# An Antibody Fv at the Glutamate-Rich Edge of a DUF4325 Protein

E18 is the most distinctive residue of this site. It is a glutamate on a helix of the target, a DUF4325 domain-containing protein from Clostridium, and in the starting model basic side chains from both antibody chains converge on it. E16 lies close by in a loop and adds more negative charge. Around this acidic patch are the loop residues S11, K12 and V13, the greasy helix residue L22, and a second loop carrying K46, L47 and T49.

The binder is an antibody Fv. The prefixes H: and L: mark residues of its heavy and light chains, numbered sequentially along each chain; residues without a prefix belong to the target. Every structure and every binding outcome below is computed from modeled complexes, and none has been measured.

Target: MNLVIKDIIGSKVASENEQGDLIFDEIATSLDKSEAEILLDFSGLKLITTAFLNNAIGKLYKNYGKEKLNNRLKIKNITDKGDVELLKLVILNAMEAA

Starting design: VH: DVQLQESGPGLVKPSQSLSLTCSVTGYSITGRQPWNWIRQFPGNKLEWMGYIRYKGKTTYNPSLKNRVSITRDTSKNQFFLKLNSVTAEDTARYYCTRLSPDDSYWGQGTLVTVSA VL: DIVMTQSQKFMSTSVGDRVSITCKASQNIQKLLAWYQQKPGQSPKLLIYSAKYRHTGVPDRFTGSGSGTDFTLTINNMKSEDLADYFCQQFHDKSRTFGAGTKLELK

Co-folded model of the target and the binder:
């Protein structure tokens, strides 16, 4: 199952908590209804912020935990090294706060 | 193509309510983008008044929070501005917009004058 | 609220000039800034989003730069159709605040 962030949020700029909640809801629904792998696709995004990532992905790790997500959720097409490091930090912080 | 058109009275008396309609074609207002009201005063200053988003969630400019409400009728693909207790300082051109971080669509704007 | 300051209310310029319009945010807004152009009798039009990306159809003589609190819109090789009001706007907070605008005029 391929979830393209740009298409789901309708923007090339992933900067808002509410946009992150849209992505969280799509993934959470897929996790509950299927055992299929979920591909979260960052193609076409021009800007990504911690406000977006916290609600989209950080909240998933807080709610479901690393073990469940590592087998079900795959990230693709995140190519900027700064964005990759930001995502890793968001995940780490979310798991520490859980 | 997304098109927005403002309509409503051009003249409102002080202390009354200003009511405007935005009619939208080419895109559903139940989509995931925020639908805004923005006004432009004499002297060109722009002020964001608020928006309505998917599921009908609203957010308002704190300086207007007690006077402004934004609602919608999804069956007509319209959203509405109500501004209560108007004064001459509310005289402005009122725009409805679809305003996102990477795109914007604006109506032509409608002039509203508050005068006795 | 985040205050957006455009200290230049008016700028006199000539065709062919390089023009720079500045905008300052009262706090760090990262790159969450847009530039709009408004010609007389028209609605604002998006020129630049996320501080530096041109909106579809915007000529490459328009460039945006900056991050944090200080932002610049630059027009290279100014043309007569570029005479307009220019506004910055932040998307960092839900409250979308605008600068007061900068008007480009011919000398």
């Amino acid at each position: 199952m391929n979830l393209v962030i740009k298409d789901i949020i309708g923007s090339k700029v992933a900067s808002e908590n509410e946009q992150g909640d849209l992505i969280f809801d799509e993934i959470a629904t897929s996790l509950d209804k299927s055992e299929a792998e979920i591909l979260l696709d960052f193609s076409g995004l021009k800007l990504i912020t911690t406000a977006f990532l916290n609600n989209a992905i950080g909240k998933l790790y807080k709610n479901y935990g690393k073990e469940k997500l590592n087998n079900r959720l795959k990230i693709k097409n995140i190519t900027d090294k700064g964005d990759v490091e930001l995502l890793k930090l968001v995940i780490l912080n979310a798991m520490e706060a859980a | 193509d997304v098109q927005l058109q403002e309509s409503g009275p051009g003249l409102v008396k002080p202390s009354q309510s200003l009511s405007l309609t935005c009619s939208v074609t080419g895109y559903s207002i139940t989509g995931r983008q925020p639908w805004n009201w923005i006004r432009q005063f004499p002297g060109n200053k722009l002020e964001w008044m608020g928006y309505i988003r998917y599921k009908g969630k609203t957010t308002y400019n704190p300086s207007l929070k007690n006077r402004v409400s934004i609602t919608r009728d999804t069956s007509k693909n319209q959203f509405f501005l109500k501004l209560n207790s108007v004064t001459a300082e509310d005289t402005a051109r009122y725009y409805c917009t679809r305003l996102s971080p990477d795109d914007s669509y604006w109506g032509q704007g409608t002039l509203v004058t508050v005068s006795a | 609220d985040i205050v957006m300051t455009q200290s230049q209310k008016f700028m006199s310029t000539s065709v062919g000039d390089r023009v720079s319009i500045t905008c300052k945010a009262s706090q760090n807004i990262q790159k969450l800034l847009a530039w709009y152009q408004q010609k007389p009798g028209q609605s604002p039009k998006l020129l630049i989003y996320s501080a530096k990306y041109r909106h579809t159809g915007v000529p490459d003589r328009f460039t945006g730069s900056g991050s944090g609190t200080d932002f610049t819109l630059t027009i290279n090789n100014m043309k007569s159709e570029d005479l307009a009001d220019y506004f910055c706007q932040q998307f960092h907070d839900k409250s979308r605040t605008f600068g007061a605008g900068t008007k480009l005029e011919l000398k």

Each candidate is compared with the parent, the best design at that point. An edit is carried forward only when its candidate replaces the parent.

## L:Y49G

L:Y49 is a framework residue beside the light chain's second loop. In the parent it hydrogen-bonds to K12 and rests against V13 and K46. The substitution Y49G removes the whole side chain.

Y49G in the binder is expected to lower affinity for the target, and by a wide margin, so the parent stands. The model no longer settles on a trustworthy placement, and no new contacts can be read from it. A likely reason is that glycine offers neither the aromatic surface nor the hydroxyl that tyrosine brings to this spot.

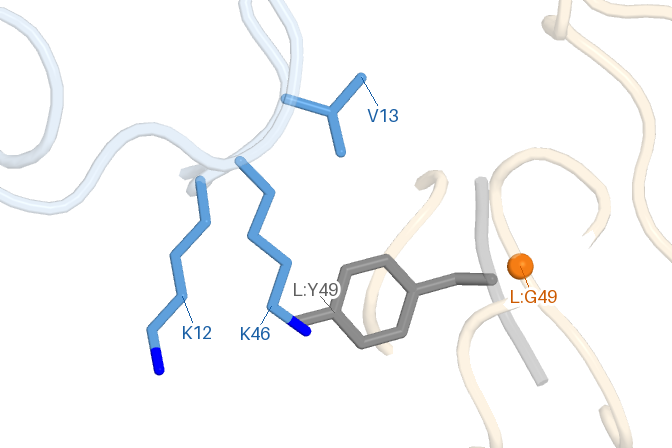
Close-up of L:Y49G, with the original tyrosine in gray, the new glycine in orange and the target's K12, V13 and K46 in blue. The close-ups each come from a single predicted structure, whose polar contacts are dashed; the text goes by what most predictions agree on, which may be fewer bonds.

## H:Y54S

H:Y54, in the second heavy-chain loop, lies against L22 on the target helix. Y54S trades a large aromatic ring for a small polar group.

With Y54S in place, the target is predicted to be engaged about as well as by the parent, which is retained. Serine keeps only a marginal touch on L22. The inference is that this aromatic contact contributes little on its own.

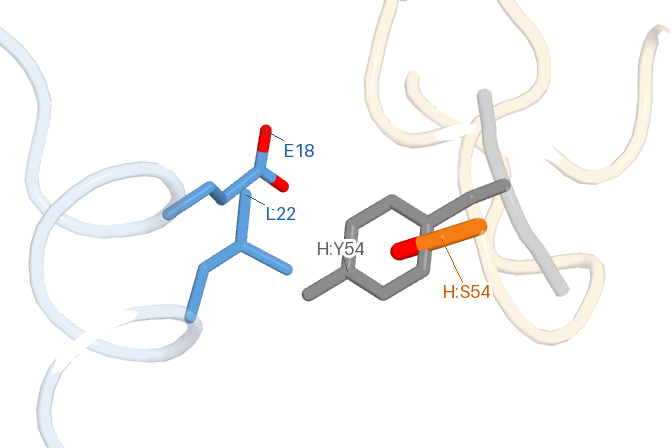
Close-up of H:Y54S beside E18 and L22 of the target.

## H:K57T

H:K57 sits further along the same loop and forms a salt bridge with E18. K57T replaces the charged side chain with a short, neutral one.

With K57T, predicted binding comes out about equal to the parent's, and the parent is unchanged. Threonine makes no lasting contact with the target. Since H:R53 and L:K94 also pair with E18 in the parent, the charge lost here is probably redundant.

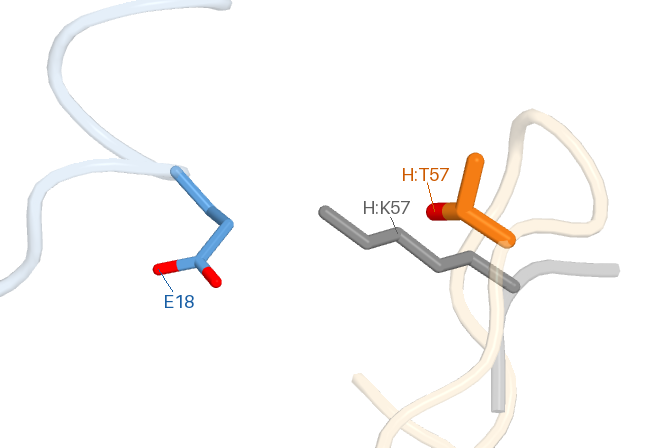
Close-up of H:K57T beside E18 of the target.

## H:D102T

H:D102 lies in the third heavy-chain loop. It hydrogen-bonds to S11 and to the backbone of K12, and it packs against both residues. D102T keeps a polar side chain but gives up the negative charge.

The binder is changed by D102T. What follows for binding is a large predicted impairment, and the parent stays. The candidate has no reliable pose, so its own contacts remain unknown. Threonine's lack of a carboxylate is a plausible cause, because an acidic group suits a position next to the lysine K12.

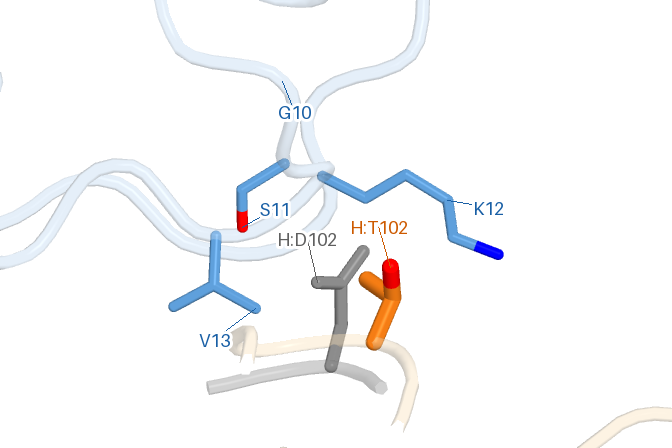
Close-up of H:D102T, laid onto the earlier design's pose, beside G10, S11, K12 and V13 of the target.

## L:Y49P

This candidate returns to L:Y49, whose tyrosine reaches K12, V13 and K46. Y49P installs a compact, rigid, nonpolar residue.

It would seem from the prediction that Y49P leaves affinity for the target much lower, and the parent is kept. Again the model finds no dependable arrangement. Proline, like glycine, lacks the aromatic ring and the hydroxyl, which fits the idea that the tyrosine side chain itself matters here.

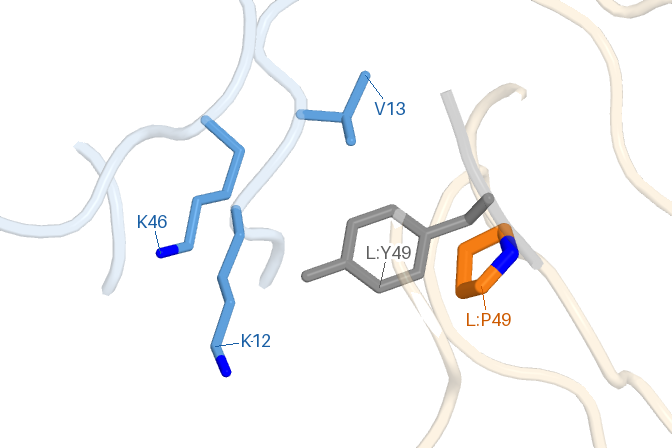
Close-up of L:Y49P beside K12, V13 and K46 of the target.

## L:Q30L

L:Q30, in the first light-chain loop, sits at the margin of the interface and only grazes T49. Q30L exchanges a polar amide for a nonpolar side chain of similar length.

Q30L in the binder is expected to raise affinity for the target. The candidate becomes the new parent, and L30 is carried forward. Leucine grazes T49 just as glutamine did, so the contacts do not explain the gain.

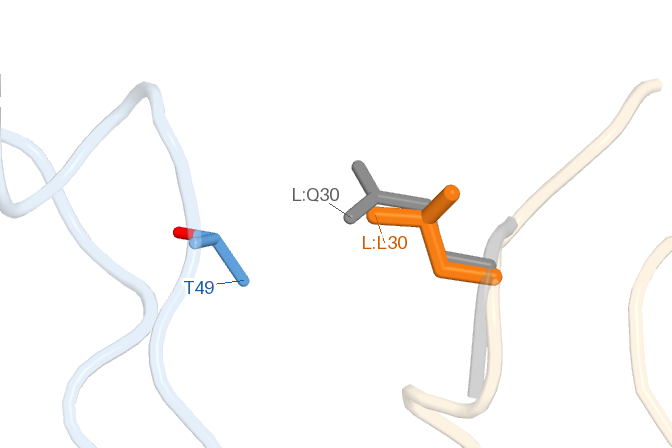
Close-up of L:Q30L beside T49 of the target.

## L:Y53Q

L:Y53 belongs to the second light-chain loop and lies against K46. Y53Q keeps some polarity but loses the aromatic ring.

With Y53Q in place, the target is predicted to be engaged worse than by the parent, which stays. Glutamine has only a faint contact with K46, while elsewhere L:K94 now packs against E18. The loss of broad aromatic surface over the lysine may be what costs affinity, and the new contact at E18 does not appear to make up for it.

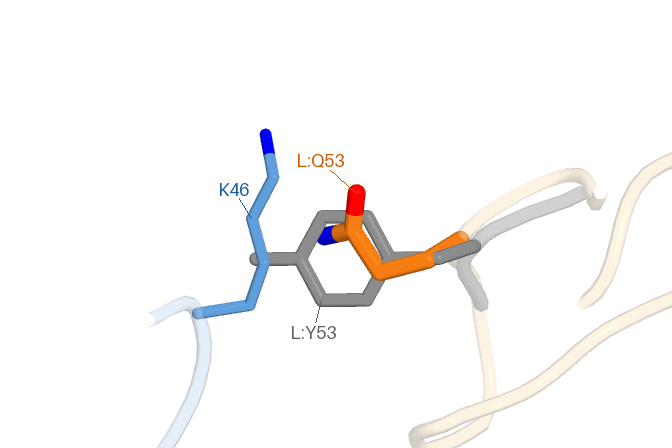
Close-up of L:Y53Q beside K46 of the target.

## L:L32Y

L:L32, in the first light-chain loop, nestles against S15, L47 and T49. L32Y introduces a bulkier aromatic side chain with a hydroxyl.

With L32Y, predicted binding comes out far weaker than for the parent, so leucine is retained. No confident placement emerges, and the fate of the old contacts cannot be read. Tyrosine may simply be too large for a space that leucine fills.

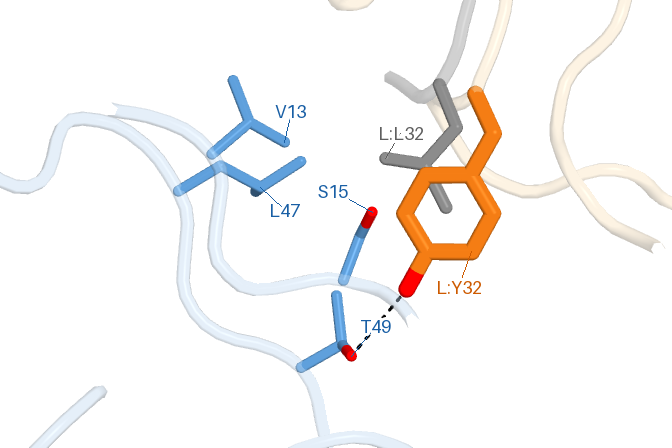
Close-up of L:L32Y beside V13, S15, L47 and T49 of the target.

## H:R32Y

H:R32, in the first heavy-chain loop, packs against L22 and forms a salt bridge with E26. R32Y removes the positive charge and adds an aromatic ring.

The binder is changed by R32Y. What follows for binding is a predicted impairment, and the parent is kept. Tyrosine still packs against L22, but the link to E26 is gone. Whether that lost charge pair accounts for the result cannot be settled from this candidate alone.

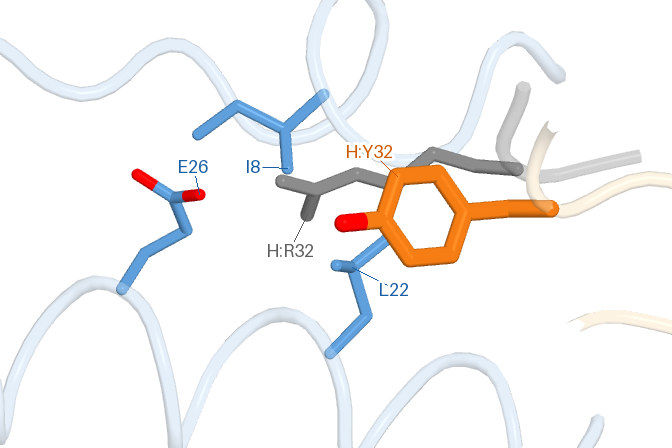
Close-up of H:R32Y beside I8, L22 and E26 of the target.

## H:R53Y

H:R53, in the second heavy-chain loop, forms salt bridges with E16 and E18 and also packs against E18. R53Y swaps the charge for an aromatic side chain.

It would seem from the prediction that R53Y leaves affinity for the target about where it was, and the parent remains. The salt bridges disappear, yet tyrosine still packs against E18, and L:Y49 gains a contact with K46. The retained packing may offset the lost charge.

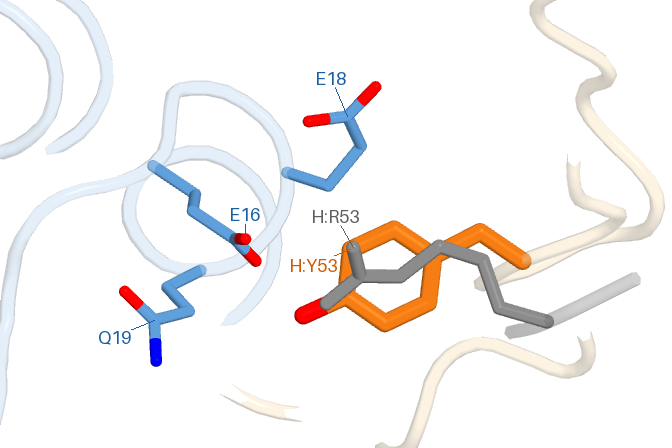
Close-up of H:R53Y beside E16, E18 and Q19 of the target.

## H:T59K

H:T59 sits at the far end of the second heavy-chain loop, with only a slight contact to E18. T59K places another positive charge near the acidic patch.

T59K in the binder is expected to leave affinity for the target roughly intact, and the parent does not change. The new lysine finds no stable partner, and H:R53 loses its salt bridge with E18. One more basic group seems to add little where E18 is already well supplied with them.

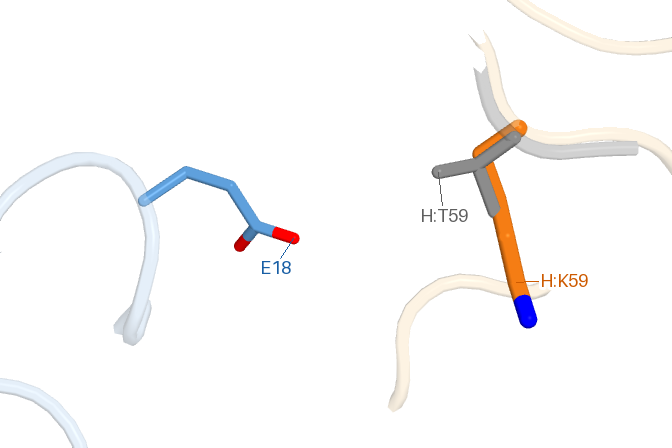
Close-up of H:T59K beside E18 of the target.

## L:R96Q

L:R96, in the third light-chain loop, forms a salt bridge with E16. R96Q keeps a polar side chain but makes it neutral and shorter.

With R96Q in place, the target is predicted to be engaged worse than by the parent, which stays. Glutamine holds no steady contact with the target. The result is consistent with a useful charge pair at E16, which a neutral amide cannot form.

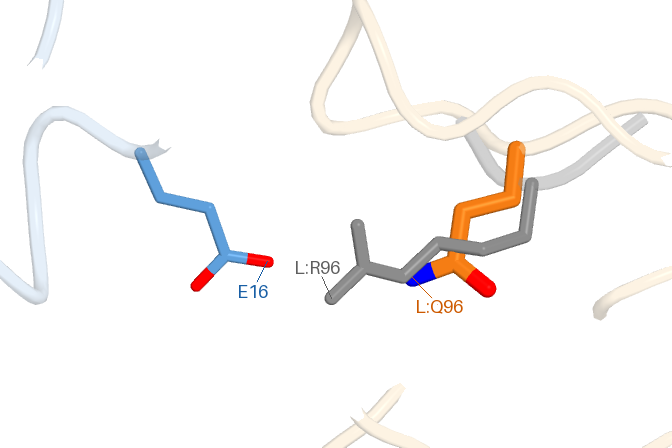
Close-up of L:R96Q beside E16 of the target.

## H:T59N

At H:T59, where threonine just grazes E18, T59N offers a slightly larger, neutral, polar side chain.

With T59N, predicted binding comes out about equal to the parent's, and the parent is retained. Asparagine touches E18 as lightly as threonine did. The position probably lies too near the edge of the interface for this change in polarity to matter.

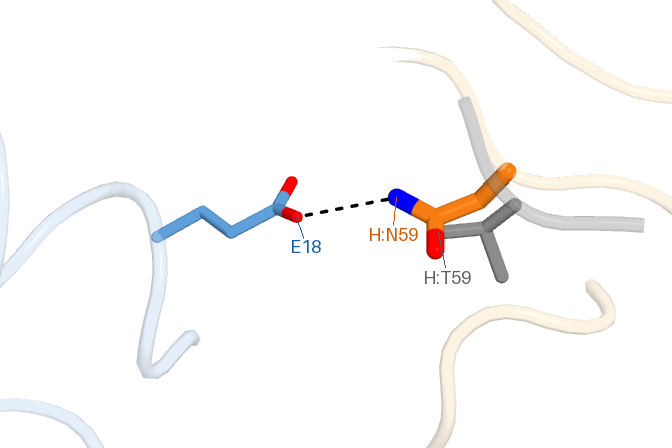
Close-up of H:T59N beside E18 of the target.

## H:R53M

H:R53 pairs with both E16 and E18 and packs against the latter. R53M puts a flexible, nonpolar side chain in its place.

The binder is changed by R53M. What follows for binding is a predicted impairment, and arginine stays. Methionine reaches only the fringe of L22. Other contacts vanish too: H:R32 with L22, H:Q33 with the backbone of I9, and H:Y51 with E18. Losing charge cannot be the whole story, since tyrosine is neutral as well and was tolerated here; methionine, unlike tyrosine, also gives up the packing on E18.

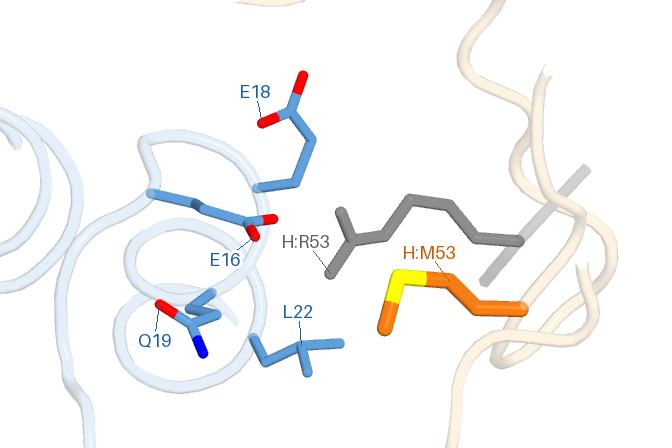
Close-up of H:R53M beside E16, E18, Q19 and L22 of the target.

## L:Y53D

L:Y53 lies against K46. Y53D replaces its aromatic ring with a small, negatively charged side chain.

It would seem from the prediction that Y53D leaves affinity for the target about where it was, so the parent remains. Aspartate forms a salt bridge with K46. That attraction between opposite charges may compensate for the lost aromatic packing, which the neutral glutamine could not do.

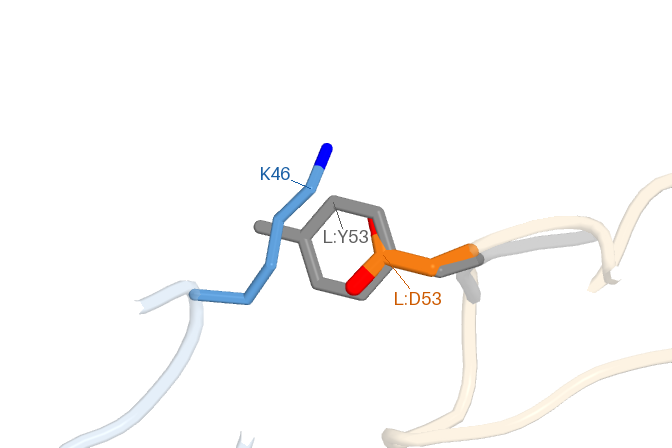
Close-up of L:Y53D beside K46 of the target.

## H:K57Y

H:K57 pairs with E18 and packs against it. K57Y substitutes a bulky aromatic residue for the lysine.

K57Y in the binder is expected to lower affinity for the target, and the parent stays. Tyrosine makes no steady contact with it. Threonine lost the E18 contact as well, without a predicted penalty, so that loss alone does not explain the result; tyrosine's greater bulk may be harder to accommodate.

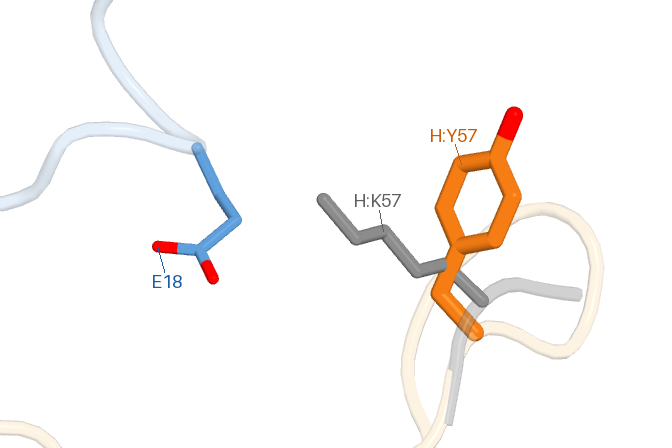
Close-up of H:K57Y beside E18 of the target.

## H:R32P

H:R32 packs against L22 and pairs with E26. R32P replaces the long, charged side chain with a compact, nonpolar one.

With R32P in place, the target is predicted to be engaged better than by the parent. The candidate takes over as parent, carrying P32 together with L:L30. Proline packs against I9 instead, and the salt bridge with E26 is lost, so that bridge is evidently not essential in the model. A small nonpolar residue may simply suit the greasy surface of I9.

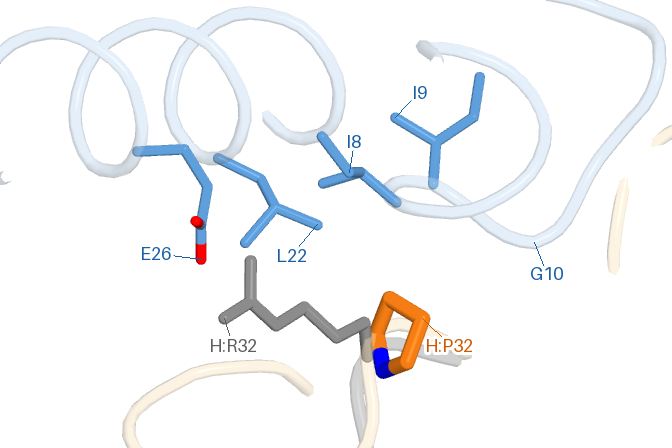
Close-up of H:R32P beside I8, I9, G10, L22 and E26 of the target.

## H:Y51K

H:Y51, at the start of the second heavy-chain loop, hydrogen-bonds to E18 and packs against it. Y51K exchanges the aromatic ring for a flexible positive charge.

With Y51K, predicted binding comes out weaker than for the parent, and tyrosine is kept. Lysine does form a salt bridge with E18, but H:R53 loses its bridge to E16 and L:Y49 its packing on K12. Adding positive charge beside other basic residues may disturb an arrangement that already works.

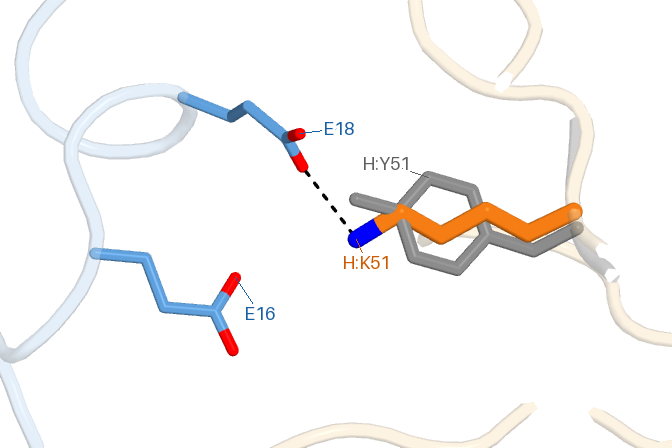
Close-up of H:Y51K beside E16 and E18 of the target.

## The Resulting Design

The best design overall is the starting antibody with L:Q30L and H:R32P. It is predicted to bind far better than the start, though its modeled interface earns only moderate confidence.

Final design: VH: DVQLQESGPGLVKPSQSLSLTCSVTGYSITGPQPWNWIRQFPGNKLEWMGYIRYKGKTTYNPSLKNRVSITRDTSKNQFFLKLNSVTAEDTARYYCTRLSPDDSYWGQGTLVTVSA VL: DIVMTQSQKFMSTSVGDRVSITCKASQNILKLLAWYQQKPGQSPKLLIYSAKYRHTGVPDRFTGSGSGTDFTLTINNMKSEDLADYFCQQFHDKSRTFGAGTKLELK

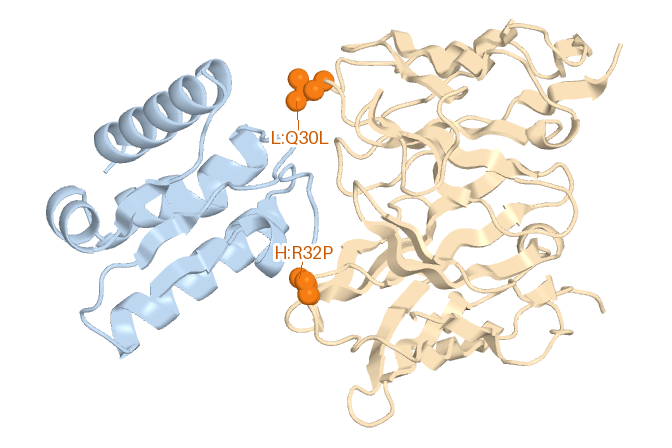
The whole final complex, with the target in pale blue, the binder in pale orange and the side chains that differ from the start shown as orange spheres.

## What This Target Wants from a Binder

The predictions favor a binder that answers the acidic patch with well-placed positive charge. L:R96 should stay basic to pair with E16. H:R53 works as arginine, and tyrosine is tolerated there, but methionine is not favored. Piling on more charge does not help: lysine at H:59 is neutral, and lysine at H:51 is unfavorable despite its new salt bridge, so tyrosine is the better choice at H:51. At H:57 the basic residue can give way to threonine, but bulky tyrosine is best avoided.

Around K12 and K46 the needs are different. L:Y49 appears to require its aromatic, hydroxyl-bearing side chain, since both glycine and proline are predicted to be very costly. H:D102 should remain acidic as far as the single threonine test can show. At L:53, either an aromatic ring or a negative charge suits K46, while neutral glutamine falls short.

The nonpolar contacts call for attention to size. L:L32 fits beside S15 and L47, and the larger tyrosine is strongly disfavored. At H:32, compact proline against I9 is preferred to arginine, and arginine to tyrosine. Leucine at L:30 is also favored, for reasons the contacts leave open. H:54 and H:59 look permissive to the changes tried. H:Q33, which hydrogen-bonds to the backbone of I9 and G10, and L:K94, which pairs with E18, were never varied; keeping them is prudent, but their importance remains untested.